Editing a nanobody against a Gemmatimonadota HMA domain

A threonine on one of the target's helices stands out in this site, because the starting nanobody both hydrogen-bonds to its backbone and gathers side chains from CDR2 and CDR3 around it. The target is an HMA domain-containing protein from Gemmatimonadota, possibly just one domain of it, and the binder is a 125-residue VHH. Every structure here is computed, and every verdict on binding is a prediction drawn from a modeled interface, with nothing measured.

Target sequence: MTQRSPAQPAVTQPASASRTVTLAVKGMTCAGCVLGTQKVLTRLPGVAKADVSYEKGTAVVTYDPAKVTVEQMIAAIKTLGYTASIVAPATG

Starting nanobody: EVQLVESGGGLVEAGGSLRLSCVASGLTSDDYVLAWFRQVPGQEREFVSHIFWAFPGTYYADSVKGRFTISRDNAKNAMYLQMNELKPDDTAVYYCAAMEFNALGLTEAEEYDFWGQGTQVTVSS

Folding the sequences together gives this model.
């Protein structure tokens, strides 16, 4: 049985795969900041959901790596005046 | 249709301050980003700052960060740019611009659909 990464076309895996990444987000100081962070992330094509925590200063993003990159998520958060970095490597 | 009208430009000495205003009408949703761009004759428009219309979020070009402050008053349909510690290099025509938010390209003038007429800011040394 041959297992292949989602970037390789030779297997019958789904056309897209869901991954999760945790981003540390600095600069969120209010509930409205959470809503803005969630909105800029979910507007990216390929993001299924974004769980943003004001208390932890994190965003846990579920996404399709064939459609969106973590770099794009970081750039989207930057448009709000915040900064983001990977807290833990994406699983899978 | 979105219409944008700038005001507040003028002549000021280096180190001085000005406050620009942009009155926006016709915003049909909460999904707009409003921005300031500036242009020196013979150069492309340069991003200055943007603000999200419906939620907190501002961003500044490195050249103005710490000196300029963007703000808004939704009840007055207005966006403002407070410009402090002005330098001769800040001399330009300043434009108010707007686009419906779609995640990317917020610092690129080509992505903005609506533009004001511009207001001249001149900083003497």
């Amino acid at each position: 049985m041959t297992q292949r990464s989602p970037a390789q076309p030779a297997v019958t895996q789904p056309a897209s795969a869901s991954r999760t990444v945790t981003l540390a987000v600095k600069g969120m100081t209010c509930a409205g900041c959470v809503l803005g962070t969630q909105k800029v992330l979910t507007r990216l094509p390929g993001v299924a959901k974004a769980d943003v925590s004001y208390e932890k200063g994190t965003a846990v993003v579920t996404y399709d790596p064939a459609k969106v990159t973590v770099e794009q998520m970081i750039a989207a958060i930057k448009t709000l005046g915040y900064t983001a970095s990977i807290v833990a490597p994406a699983t899978g | 249709e979105v219409q944008l009208v700038e005001s507040g430009g003028g002549l000021v000495e280096a180190g001085g301050s000005l406050r620009l205003s942009c009155v926006a009408s016709g915003l049909t949703s909460d999904d707009y980003v409003l921005a300031w761009f500036r242009q020196v004759p013979g150069q492309e428009r340069e991003f200055v700052s943007h603000i999200f219309w419906a939620f907190p979020g501002t961003y500044y070009a490195d050249s103005v960060k710490g000196r300029f402050t963007i703000s808004r008053d939704n009840a007055k349909n207005a966006m403002y740019l407070q410009m402090n510690e002005l330098k001769p290099d800040d001399t330009a025509v300043y434009y108010c611009a707007a686009m419906e938010f779609n995640a990317l390209g917020l610092t690129e003038a080509e992505e903005y659909d609506f533009w004001g007429q511009g207001t001249q800011v001149t900083v003497s040394s």

Numbering runs sequentially along each chain and follows no antibody scheme. At the start, binder H50 makes the hydrogen bond to that threonine, target T79, while binder F52 lies across target V40, T79 and L80. All edits are in the binder, and each mutant is built on and compared with the best design so far, called the reference.

The first mutant is A103P, at a CDR3 alanine that touches target L44. Predicted affinity rises, and this becomes the reference. The proline keeps L44 and also reaches target V40 and R43, so its compact ring probably covers more of this helix face, and may stiffen the loop too.

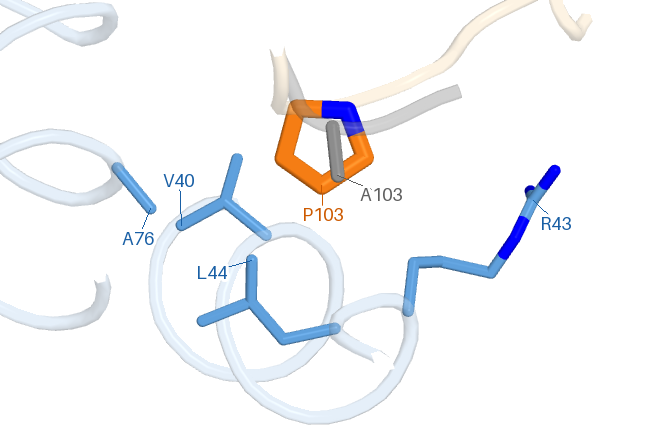
A103P beside target V40, R43, L44 and A76, with the old side chain gray, the new one orange and target residues blue. Only one of the repeated predictions is pictured each time, with dashes for its possible hydrogen bonds; the text goes by what most predictions agree on, which may be fewer bonds.

P56D replaces a CDR2 proline that rests against target C30 and G32. The mutant underperforms in silico and is dropped. The aspartate only grazes target C30, L80 and Y82, apparently trading a snug nonpolar contact for a charge with no partner.

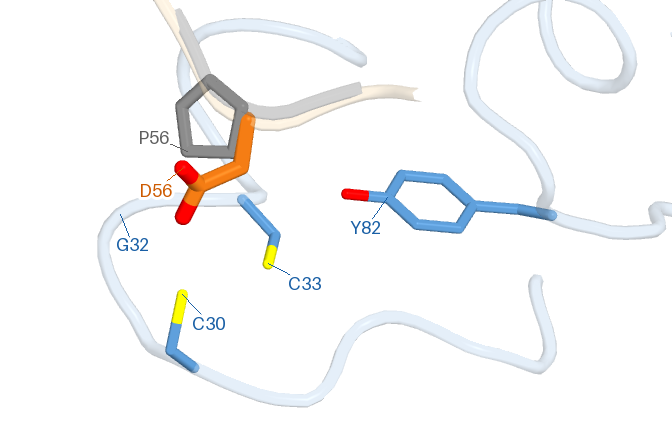
P56D with target C30, G32, C33 and Y82.

L104V and L106H together change two CDR3 leucines, which contact target L44 and T79 respectively. The predicted effect is negative, so both leucines stay. The histidine still meets T79, but the shorter valine hardly reaches target L44 and A76. Binder F52 also loses target V40, and the backbone of binder F101 loses its hydrogen bond to target R43. Reduced reach at 104 is a plausible cause, though the more polar histidine could contribute.

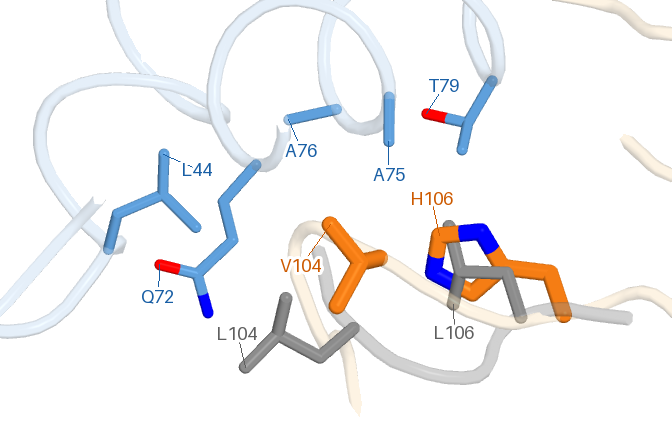
L104V and L106H with target L44, Q72, A75, A76 and T79.

The next mutant pairs P56F with F101E. The proline sits by target C30 and G32, and the CDR3 phenylalanine lies along target K39, V40 and R43, with its backbone bonded to R43. By the model, this mutant is far less likely to bind, and it is discarded. No reliable binding geometry emerges. Glutamate might look suited to lysine and arginine, but the ring it replaces probably covers their nonpolar stems along with V40. Crowding at 56 could equally be responsible.

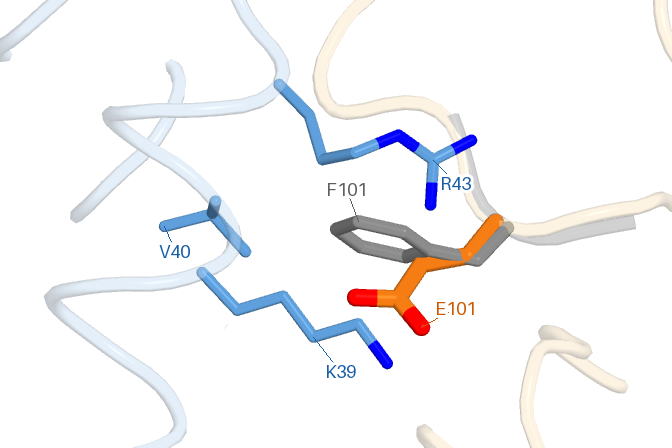
F101E with target K39, V40 and R43.

D31A and Y59A trim a CDR1 aspartate that forms salt bridges with target K39 and R43, and a CDR2 tyrosine that leans on target K78 and T79. Predicted affinity falls, and the reference stands. The alanines keep only faint contact with R43 and T79 respectively, and binder P103 loses target V40. Binder D30 picks up a salt bridge to K39 and binder L104 gains target Q72, but these seem not to make up for what is removed.

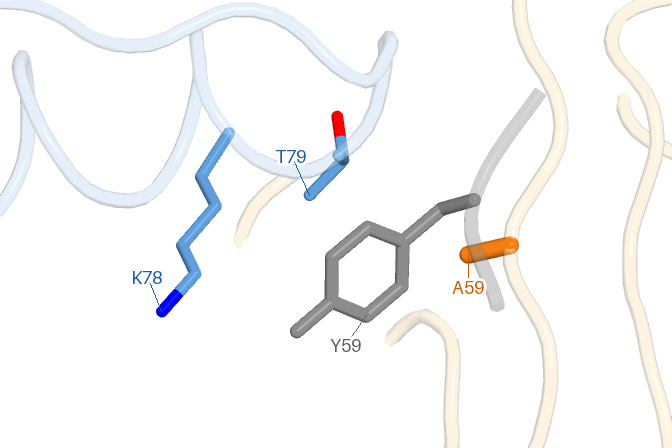
Y59A with target K78 and T79.

F55N comes with P103L. The CDR2 phenylalanine covers target L35, G36, K39 and L80, while the proline meets target V40, R43 and L44. The pair underperforms badly in silico and is set aside. The model cannot place this binder with any certainty. Asparagine is probably a poor substitute for a ring lying over the flat spot that a glycine leaves on a helix, and leucine may be too large for 103, but the two effects cannot be separated.

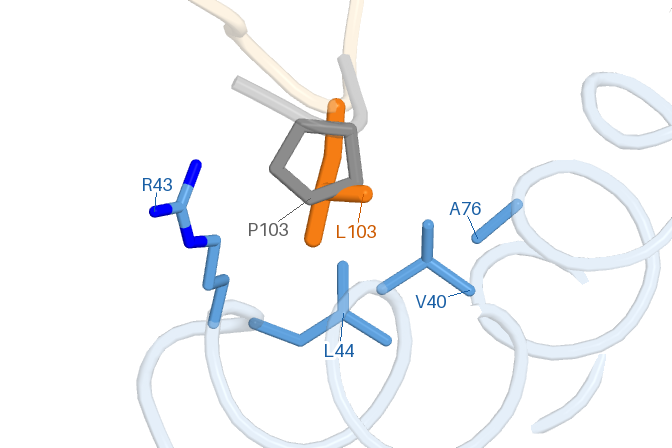
P103L with target V40, R43, L44 and A76.

T58S alters a CDR2 residue whose backbone hydrogen-bonds to the backbone of target L80 and G81. Predicted affinity is essentially unchanged, and the reference keeps threonine. Serine makes the same bonds, as expected for an interaction that does not use the side chain.

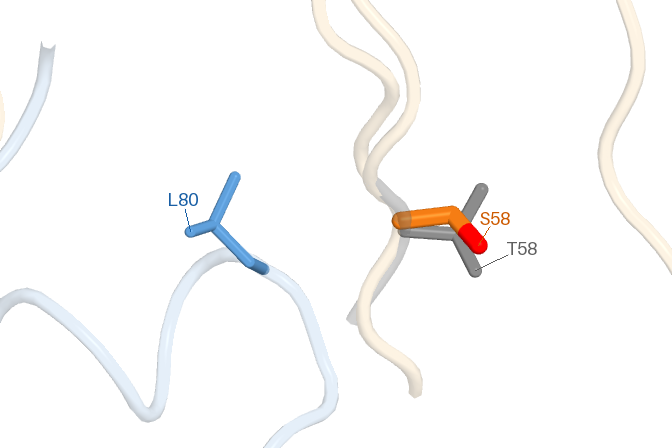
T58S with target L80.

M99R and D113A change two CDR3 residues that have no steady contact with the target. The mutant outperforms the reference in silico, and both edits are carried forward. Neither new residue makes steady contact either, so the contacts do not explain the gain. A shift in loop shape or the more positive net charge is possible, but that is conjecture.

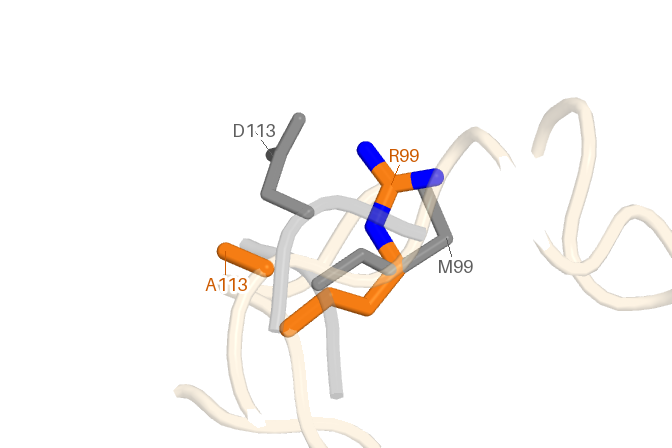
M99R and D113A, with no target residue near enough to be drawn.

F52S and P103D act on either side of target V40: the phenylalanine spans it and target T79 and L80, and the proline touches it along with target R43 and L44. Predicted affinity falls sharply, and neither edit is kept. The complex has no dependable modeled arrangement. The likely trouble is that a small hydroxyl side chain and a carboxylate leave a largely hydrophobic surface poorly covered.

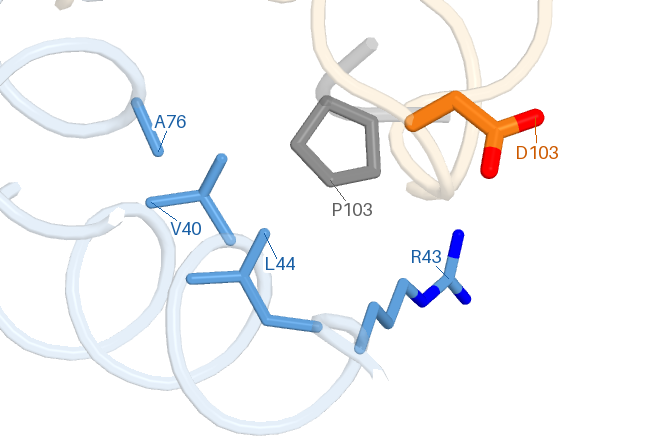
P103D with target V40, R43, L44 and A76.

G57R and L106F enlarge a CDR2 glycine that just brushes target L80 and the leucine next to target T79. The predicted effect is strongly negative, leaving the reference as it is. The model finds no convincing way to seat the binder. Either side chain may lack room, and position 57 may need a backbone shape that glycine adopts most easily.

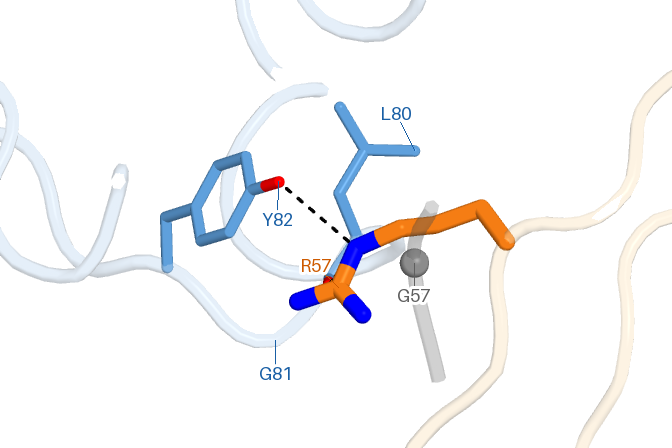
G57R with target L80, G81 and Y82.

A54G and P103A remove a methyl group from a CDR2 residue with no steady target contact, and restore alanine where proline touches target V40, R43 and L44. This mutant is more likely to bind, by the model, and becomes the reference. A103 now holds V40 and R43 without L44. Binder F55 gains target V40 and binder L104 gains target Q72 and A75, although binder D31 loses its salt bridge to R43. Since proline beat alanine earlier, the glycine may be letting the loops settle differently, but the background has changed and neither edit is tested alone here.

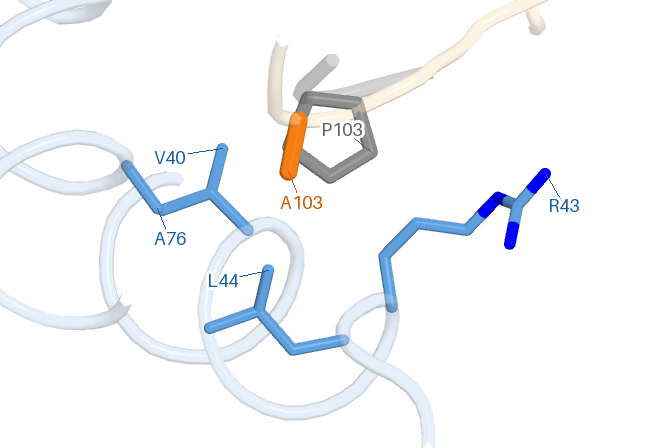
P103A with target V40, R43, L44 and A76.

Y59F takes the hydroxyl off the tyrosine lying against target K78 and T79. The mutant performs about as well as the reference in silico, and tyrosine stays. Phenylalanine keeps the same contacts, suggesting that the hydroxyl adds little.

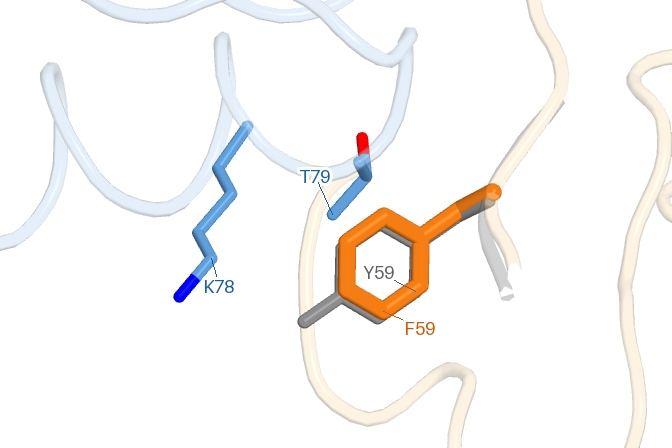
Y59F with target K78 and T79.

G57V is combined with L104R. The glycine skims target L80, and the leucine now nestles among target L44, Q72, A75 and A76. The model rates the mutant much less likely to bind, so it is dropped. It yields no trustworthy pose. Arginine would bring a charge into a mostly nonpolar patch between helices, while a branched valine could strain CDR2, and either might be enough.

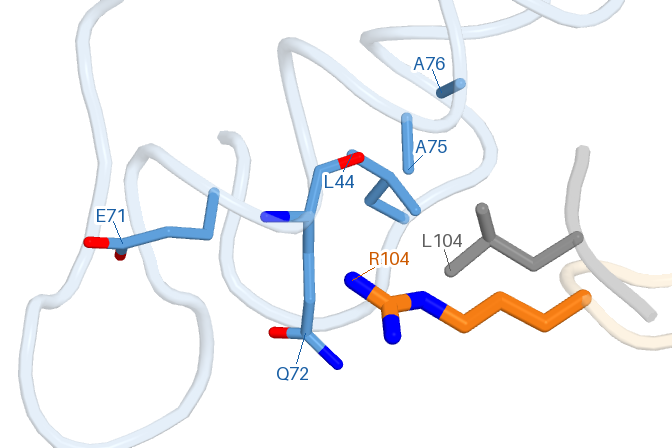
L104R laid onto the earlier design's pose, with target L44, E71, Q72, A75 and A76.

L104G, on its own, deletes the side chain that contacts target L44, Q72, A75 and A76. Predicted affinity falls steeply, and leucine is retained. Glycine makes no lasting contact, binder A103 loses target V40 and R43, and binder F55 loses V40 as well. This isolates position 104 and suggests that its leucine is a hydrophobic anchor that also holds other contacts in place.

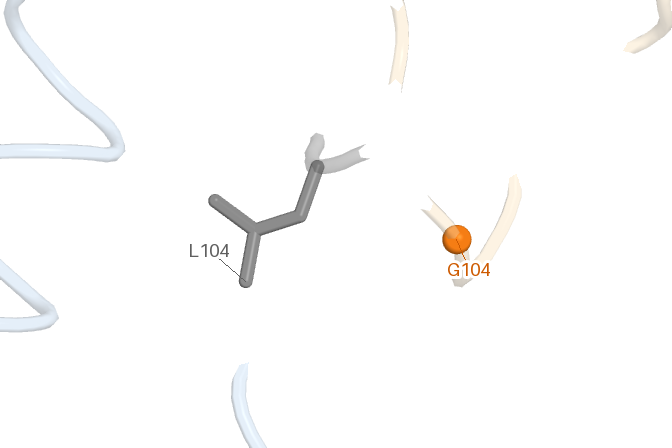
L104G with the old binder laid onto the new pose and no target residue near enough to be drawn.

Y59N puts a small polar residue in place of the ring beside target K78 and T79. The predicted effect is about neutral, and the reference is unchanged. Asparagine makes only glancing contact with target K78, T79 and G81, so the ring appears dispensable. That points toward D31A as the costlier half of the earlier double alanine mutant, although alanine and asparagine need not behave alike.

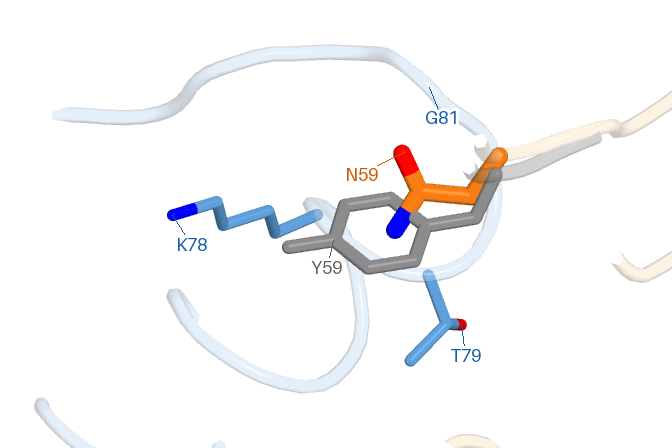
Y59N with target K78, T79 and G81.

L106R swaps the leucine resting on target T79 for arginine. It underperforms by a wide margin in silico and is not kept. The arginine has no stable contact with the target, and binder L104 slips away from target A75 and A76. Binder D31 regains its salt bridge to target R43 and binder A103 regains target L44, without rescuing the result. The leucine probably both covers T79 and helps position L104, which a flexible charged side chain does poorly.

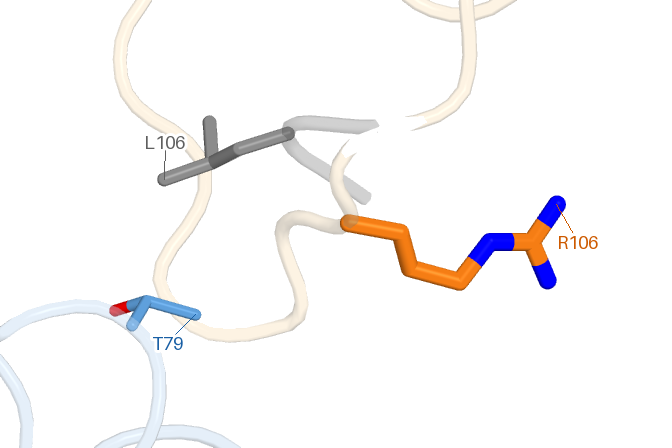
L106R with target T79.

T58Y and Y59W enlarge the threonine whose backbone pairs with target L80 and G81, and the tyrosine against target K78 and T79. The mutant is less likely to bind, by the model, and is left behind. The backbone bonds survive, but tryptophan keeps only K78, and binder F55 loses target V40. The extra bulk may nudge CDR2 out of its preferred position.

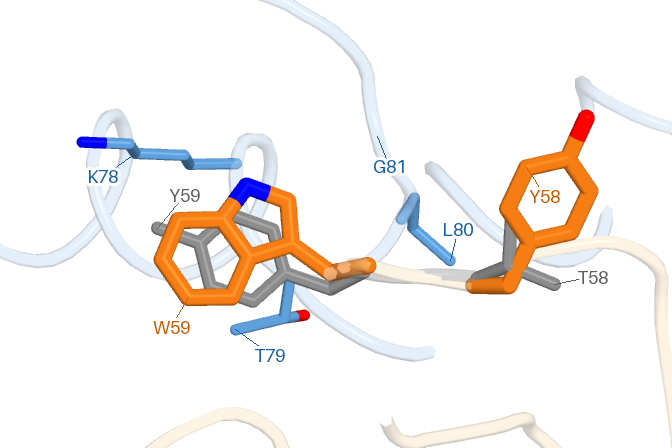
T58Y and Y59W with target K78, T79, L80 and G81.

The best design overall is the reference produced by A54G and P103A. It differs from the start by A54G, M99R and D113A, since position 103 has returned to alanine. Its predicted affinity is far higher than that of the starting nanobody, and its interface is modeled with confidence. None of the changed residues touches the target steadily, so their benefit is presumably indirect.

Final nanobody: EVQLVESGGGLVEAGGSLRLSCVASGLTSDDYVLAWFRQVPGQEREFVSHIFWGFPGTYYADSVKGRFTISRDNAKNAMYLQMNELKPDDTAVYYCAAREFNALGLTEAEEYAFWGQGTQVTVSS

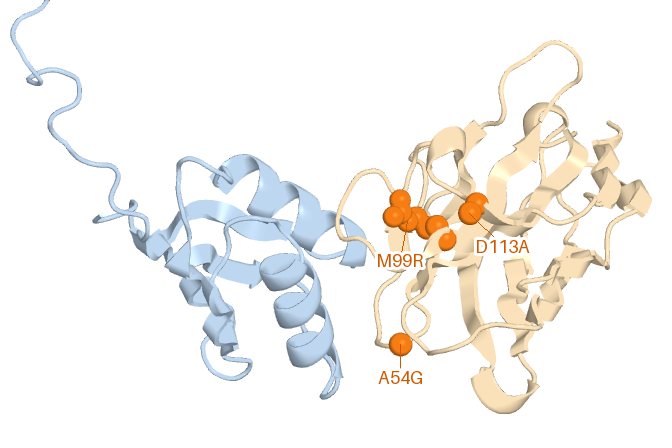
The whole final complex, with the target pale blue, the binder pale orange and the side chains that differ from the start shown as orange spheres.

For this target, the predictions favor a binder that lays nonpolar side chains over the helical surface around target V40, L44, A76, T79 and L80. The clearest evidence is for leucines at binder 104 and 106, where single edits cause large predicted losses. Phenylalanines at binder 52, 55 and 101 also appear to carry the interface, though each is only replaced alongside another edit. Compact residues suit the positions around them: proline at 56, alanine or proline at 103, and probably glycine at 57.

The favored polar contacts are binder D31 with target K39, binder H50 with the backbone of target T79, and the backbone of binder 58 with target L80 and G81. Threonine or serine serves at 58, and 59 accepts tyrosine, phenylalanine or asparagine. The predictions argue against putting charged or small polar residues into the hydrophobic contacts, shortening 104, or enlarging 58 and 59 together. With those contacts preserved, they favor exploring loop residues that do not themselves touch the target.